# A Minibinder for a Clostridium Collagen-like Protein

The starting design is a helical minibinder of 71 residues. Its first two helices lie against a largely hydrophobic strand surface on the target, a collagen-like protein from Clostridium.

Target: MSFDNYCHHHHDHKPNKCFIPPKIQIPRQSGPMGPKGPKGDKGDPGIPGIPGGLLGFADFYNTTEQKLDHNKPIAFANKGISGGKPIVPNAAYTIFTLQKNAKYLVLFQISANGNTSIGLALNGTLIPSSVVTDTGNTDTIGFSIIETTATNYTLSVINNNNSNLNVKDEPSHLIFLQLA

Starting design: DEEEEEELEKLLEKILEMLKKIKDRKKKKKLLKAIIEIFKVYGFGFGDVIAKFAKYFSPEELEEFAEEIQQ

A model of the two together, with the target as the first chain:
């Protein structure tokens, strides 16, 4: 793999337009790109303005109690902030269809009682590097870089613990940021 | 569109709050680097991002993260 720490899709930065087949492991964290004078006024010093052109973003959240057996998906039945290219949930809000040929930062924050083991499943297959375990706290937070190809990809947040997951009625979030 | 930009900014604030709750410094750094990559792609400067993050991290964390971000 002979490349610099960034690709040139935009200005002088942006990873290449690589099609990486889906895999169980999370991609390595490498890199992981004008004058927006008319629209760049928001980019002045201080709190940065939001650039135009983030391809998509969505926050799905839960405010009800859930008790989930091993390997069952968490529901995020409330659609919050969203924009750009959509993330399409199933009717139960437990399976989320991603855009094809895309790259996402996916984050979750789960408010639960007891010890937790929570991870992301891509097309029904757990991504081992996405699994977060926690003990005795109410918030389990994880994230992964997810890449899709020309086929359909679905994403779920699942209970990886052998015992029940007790999701609280305090807010839990599943957040998608489409990077490419 | 201005309304969409405001919503995205609120979402980024939510993500920063999540970062604050992460105890594992390695995970914090990984997520921070991913967020910075987003800002770089869409034209933000590192200084602006660090100033925004300053209220969520200790000075020691900011120094370490600044060094990592520069790489």
């Amino acid at each position: 793999m002979s490349f610099d720490n960034y690709c040139h899709h935009h200005h002088d930065h942006k990873p290449n337009k690589c099609f990486i087949p889906p895999k169980i492991q999370i991609p390595r964290q490498s890199g992981p790109m004008g004058p927006k004078g008319p629209k760049g006024d928001k980019g002045d010093p201080g709190i940065p303005g939001i650039p135009g052109g983030l391809l998509g973003f969505a926050d799905f959240y839960n405010t009800t109690e859930q008790k989930l057996d091993h390997n069952k998906p968490i529901a995020f039945a409330n659609k919050g902030i969203s924009g750009g290219k959509p993330i399409v949930p199933n009717a139960a809000y437990t399976i989320f269809t991603l855009q094809k040929n895309a790259k996402y930062l996916v984050l979750f924050q789960i408010s639960a009682n007891g010890n937790t083991s929570i991870g992301l499943a891509l097309n029904g297959t757990l991504i081992p590097s996405s699994v977060v375990t926690d003990t005795g706290n109410t918030d389990t937070i994880g994230f992964s870089i997810i890449e899709t190809t020309a086929t359909n990809y679905t994403l779920s947040v699942i209970n990886n613990n052998n015992s029940n997951l007790n999701v609280k009625d305090e807010p839990s979030h599943l957040i998608f940021l489409q990077l490419a | 569109d201005e309304e969409e930009e405001e919503e995205l900014e609120k979402l980024l604030e939510k993500i920063l709050e999540m970062l604050k709750k992460i105890k594992d410094r390695k995970k914090k750094k990984k997520l921070l680097k991913a967020i910075i990559e987003i800002f770089k792609v869409y034209g933000f400067g590192f200084g602006d991002v660090i100033a925004k993050f300053a209220k969520y991290f200790s000075p020691e964390e900011l120094e370490e993260f600044a060094e990592e971000i520069q790489q």

Every structure and outcome here is a model's prediction, plausible but never measured.

In helix 1, Leu8, Leu11, Ile15 and Met18 cover the target's Phe57, Ile175, Leu107 and Ile141. In helix 2, Leu31, Ala34 and Ile38 meet the target's Phe143, Leu105 and Leu177. Each trial swaps binder residues in the baseline, the best design so far.

## The two contact helices

Is binding lower or higher after leucine 8 to aspartate, lysine 23 to serine and alanine 51 to proline?

Prediction: much lower, with no reliable placement on the target. Leu8 rests on the target's Leu54 and Phe57, a poor setting for a charge. The other positions have no lasting contact, though proline could disturb helix 3.

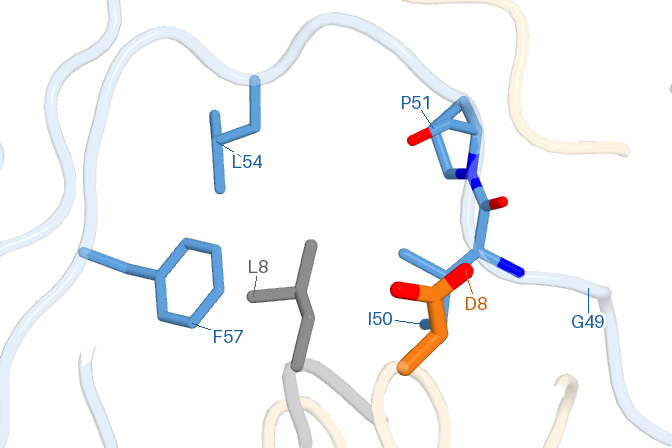
Leucine 8 to aspartate near the target's Leu54 and Phe57, with the old side chain gray, the new orange and target residues blue. In every panel, a dashed line is a polar contact in that particular model; the description keeps to bonds found in a majority of the models.

Is lysine 27 to leucine worth synthesizing for tighter binding?

Prediction: no, it probably binds worse. The binder shifts, trading a hydrogen bond to the backbone of the target's Ile141 for contact with Phe143. This spot may prefer a long side chain with a polar tip.

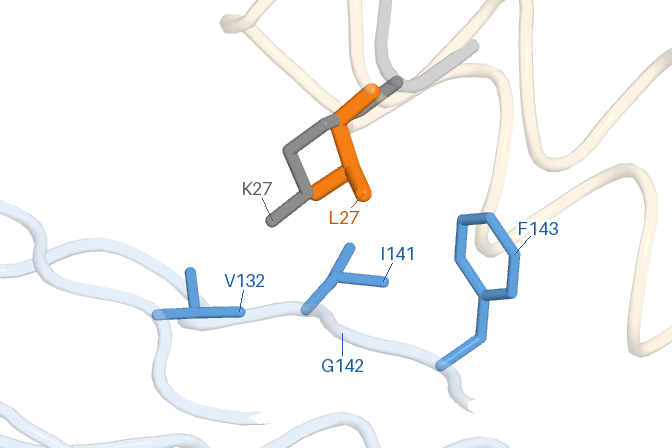
Lysine 27 to leucine near the target's Ile141 and Phe143.

What do isoleucine 15 to tryptophan and alanine 34 to isoleucine do to affinity?

Prediction: they lower it sharply, leaving no dependable pose. Ile15 sits against the target's Leu107, Ile175 and Leu177, and Ala34 against Leu105. Either larger side chain could crowd the interface.

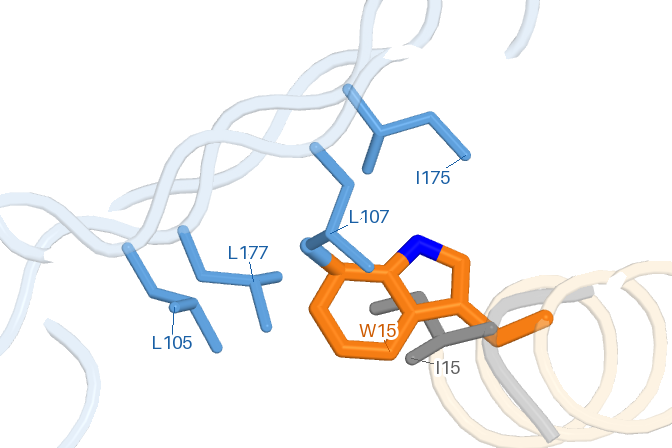
Isoleucine 15 to tryptophan near the target's Leu107, Ile175 and Leu177.

## The rim of the interface

Does binding fall or rise after glutamate 5 to aspartate and phenylalanine 44 to leucine?

Prediction: neither; it is essentially the same. The pose moves, but neither position holds the target before or after.

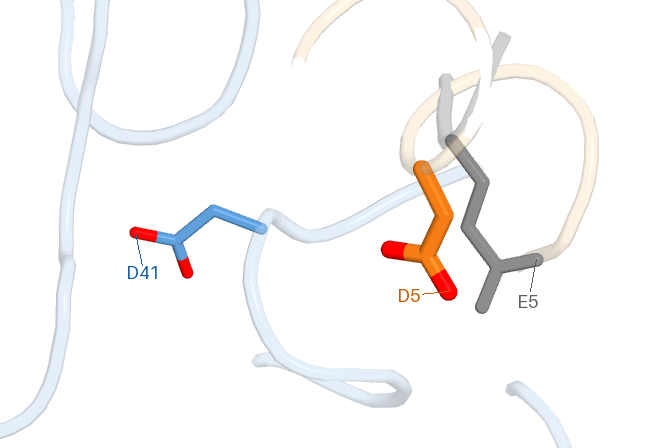
Glutamate 5 to aspartate, with the target's Asp41.

Would glutamate 9 to asparagine with lysine 14 to serine be worth making?

Prediction: no, binding probably weakens. Position 9 stays out of contact, while serine loses lysine's reach to the target's His173. That loss may matter more than the contacts gained elsewhere as the binder shifts.

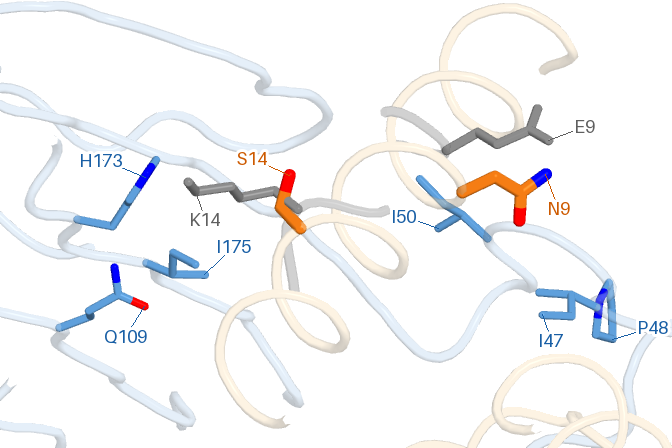
Lysine 14 to serine and glutamate 9 to asparagine, with target residues including Ile50 and His173.

What does tyrosine 42 to histidine do to affinity?

Prediction: it raises it, making this the new baseline. Tyrosine leans on the target's Pro51. In a shifted pose, histidine meets Gly53 and Leu54 and hydrogen bonds to the Leu54 backbone. A smaller polar ring may suit this exposed backbone better.

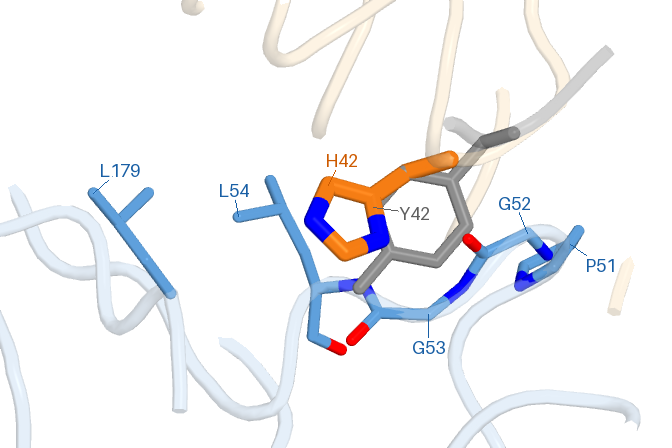
Tyrosine 42 to histidine near the target's Pro51, Gly53 and Leu54.

## The central strands and their flanks

Is binding lower or higher after isoleucine 15 to valine and lysine 27 to leucine?

Prediction: lower. Valine keeps the target's Leu107 and Ile175 but loses Leu177. Leucine contacts the target's Phe143, as lysine now does, while the binder's Lys30 slips off that ring. Leu27 is the likelier cause, having already hurt alone.

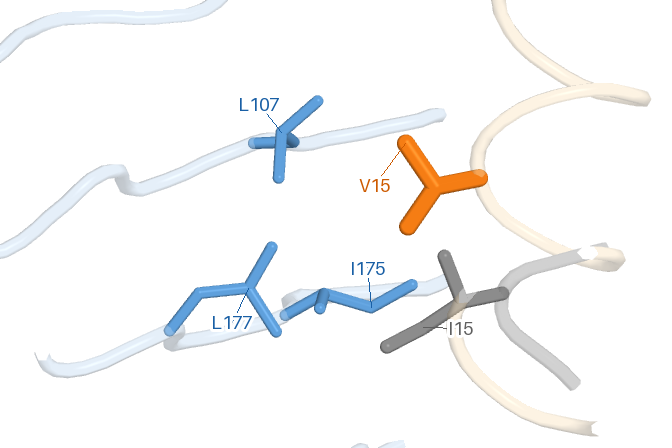
Isoleucine 15 to valine near the target's Leu107, Ile175 and Leu177.

Is glutamate 5 to phenylalanine with alanine 66 to proline worth synthesizing?

Prediction: probably not; binding looks unchanged. Neither the aromatic ring nor the proline in helix 4 finds a lasting partner, just like the residues they replace.

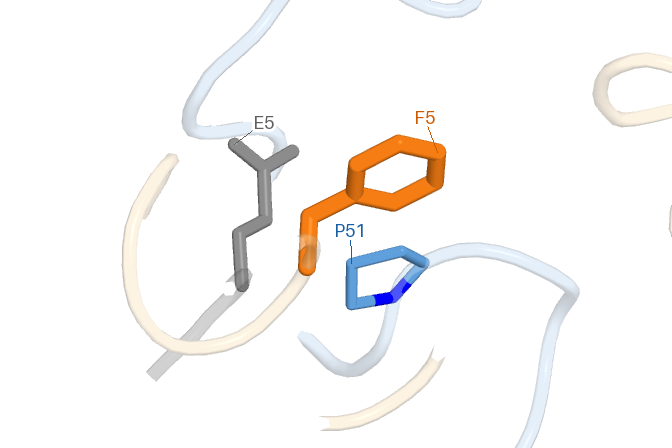
Glutamate 5 to phenylalanine, with the target's Pro51.

How do glutamate 7 to tryptophan and glutamate 63 to tryptophan affect affinity?

Prediction: they lower it greatly, and no trustworthy pose remains. Glu7 grazes the target's Phe57 and Ile81, where tryptophan may not fit. Glu63 has no stable contact, but its swap could affect the fold.

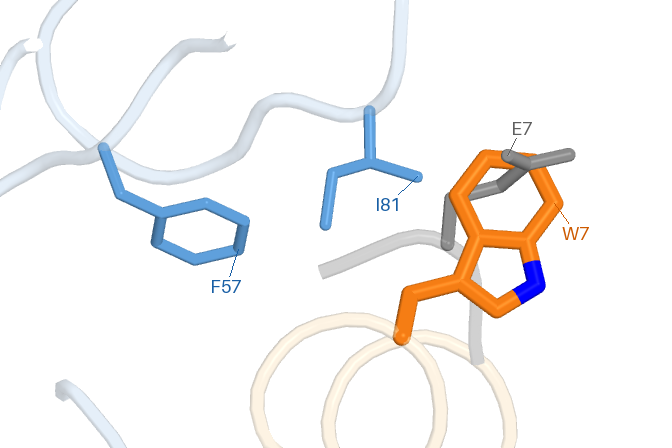
Glutamate 7 to tryptophan near the target's Phe57 and Ile81.

Does binding fall or rise after glutamate 7 to lysine, lysine 14 to arginine and lysine 30 to glutamate?

Prediction: it rises, and all three swaps enter the baseline. Lys7 lays its long chain on the target's Phe57 and Ile81 and hydrogen bonds to the Ser82 backbone. Arg14 reaches the target's Ile175 as well as His173, while Glu30 only brushes Phe143, which lysine leaned on. The credit cannot be divided.

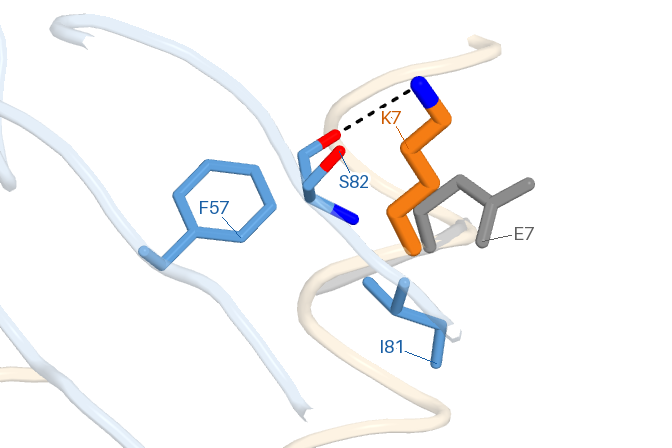
Glutamate 7 to lysine near the target's Phe57, Ile81 and Ser82.

Would lysine 10 to tyrosine with leucine 31 to phenylalanine be worth making?

Prediction: no, it probably binds worse. Tyrosine firms up a faint contact with the target's Ile81, and phenylalanine keeps leucine's partners, Leu107 and Phe143. Added bulk may explain the shifted pose, in which the binder's Ile15 trades the target's Ile175 for Leu107.

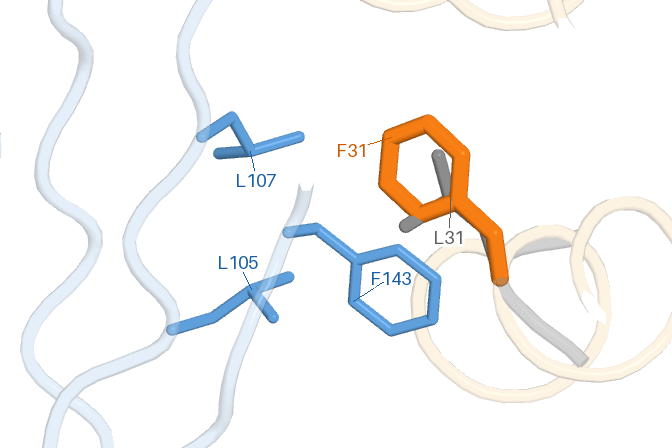
Leucine 31 to phenylalanine near the target's Leu105, Leu107 and Phe143.

## Around the target's Phe143 and His173

What does lysine 27 to arginine do to affinity?

Prediction: it leaves it about unchanged. Both long, positive side chains lie against the target's Phe143. Helix 1 gains contacts without evident benefit.

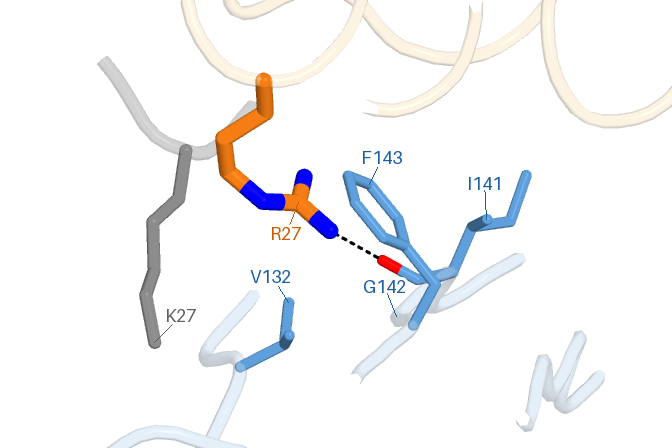
Lysine 27 to arginine near the target's Ile141 and Phe143.

Is binding lower or higher after lysine 27 to arginine with valine 41 to alanine?

Prediction: neither; essentially the same. Arginine adds a hydrogen bond to the backbone of the target's Phe143, and alanine, like valine, only skims the region around Gly53. An extra hydrogen bond need not improve a design.

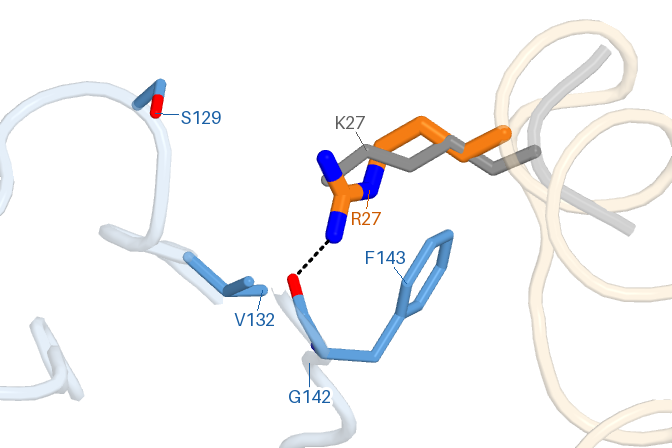
Lysine 27 to arginine near the target's Gly142 and Phe143.

Is a variant with leucine 11 to alanine, methionine 18 to phenylalanine and histidine 42 to tyrosine worth synthesizing?

Prediction: no, binding probably weakens. Alanine loses the target's Ile175 and scarcely reaches Phe57, probably leaving a gap. Phenylalanine keeps methionine's partners and adds the target's Ile141. Tyrosine meets the target's Ile47 and Leu54, replacing histidine's now faint contacts, but it undoes an earlier helpful swap.

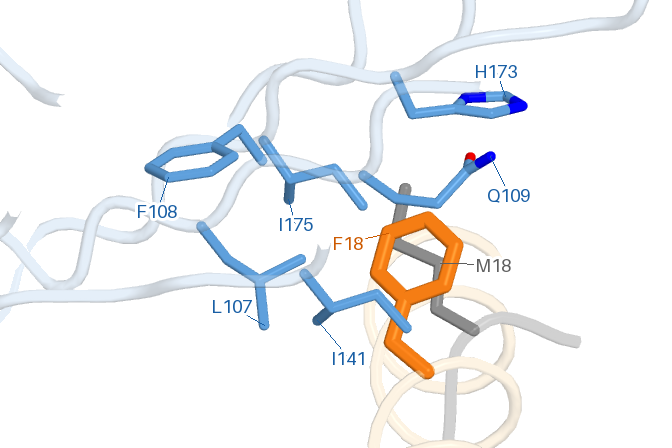
Methionine 18 to phenylalanine near the target's Leu107, Gln109, Ile141 and His173.

What do isoleucine 15 to valine and lysine 27 to arginine do to affinity?

Prediction: they raise it, and both join the baseline. Valine touches the target's Leu107 as well as Ile175, while arginine stays on Phe143. The binder's Leu11 gains the target's Ala58, Asp59 and Leu177, though Lys7 loses its hydrogen bond. Since arginine alone changes little, the smaller valine may let helix 1 settle, perhaps only in this pairing.

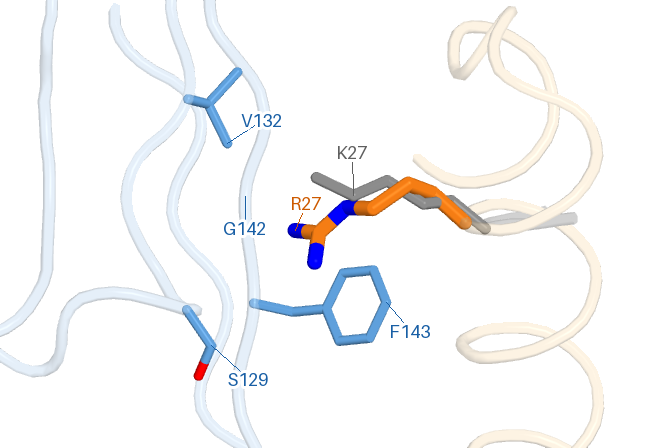
Lysine 27 to arginine near the target's Val132 and Phe143.

Does binding fall or rise after arginine 14 to lysine?

Prediction: neither; it stays about the same. Lysine loses arginine's salt bridge to the target's Asp59 and hydrogen bond to His173, yet still lies against His173 and Ile175. Reach seems to matter more than those polar bonds.

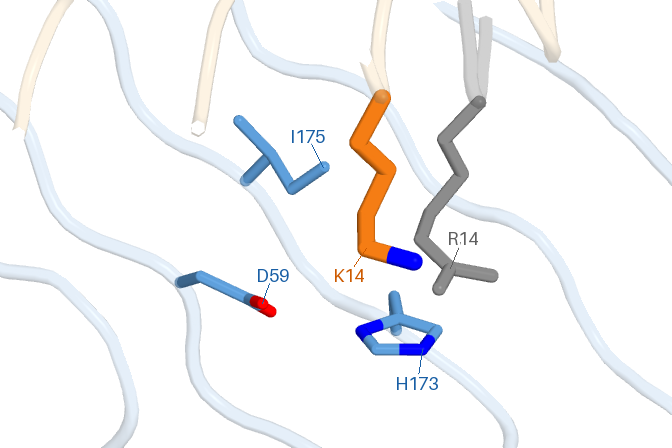
Arginine 14 to lysine near the target's Asp59, His173 and Ile175.

## The whole interface

The best design carries Lys7, Arg14, Val15, Arg27, Glu30 and His42. It is predicted to bind far better than the start, with a confidently modelled interface.

Final design: DEEEEEKLEKLLERVLEMLKKIKDRKRKKELLKAIIEIFKVHGFGFGDVIAKFAKYFSPEELEEFAEEIQQ

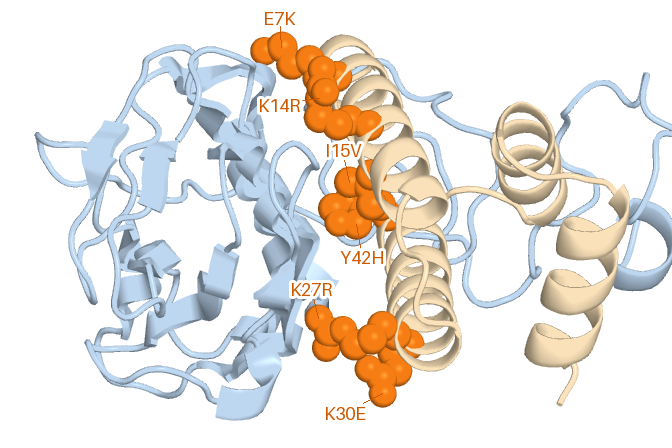
The final complex, with the target pale blue, the binder pale orange and side chains that differ from the start as orange spheres.

The predictions favor a core of modest hydrophobic side chains. Leu8, Leu11, Val15 and Met18 cover the target's Phe57, Ile175, Leu107 and Ile141, while Leu31, Ala34 and Ile38 cover its Phe143, Leu105 and Leu177.

At the edges, they favor long, positive side chains: lysine at 7, and lysine or arginine at 14 and 27. Histidine is preferred to tyrosine at 42, where it ends up hydrogen bonded to the backbone of the target's Gln178.

They argue against leucine at 27. Less certainly, because these swaps come with others, they disfavor bulk at 7, 15, 31 and 34, a negative charge at 8, and short side chains at 11 and 14.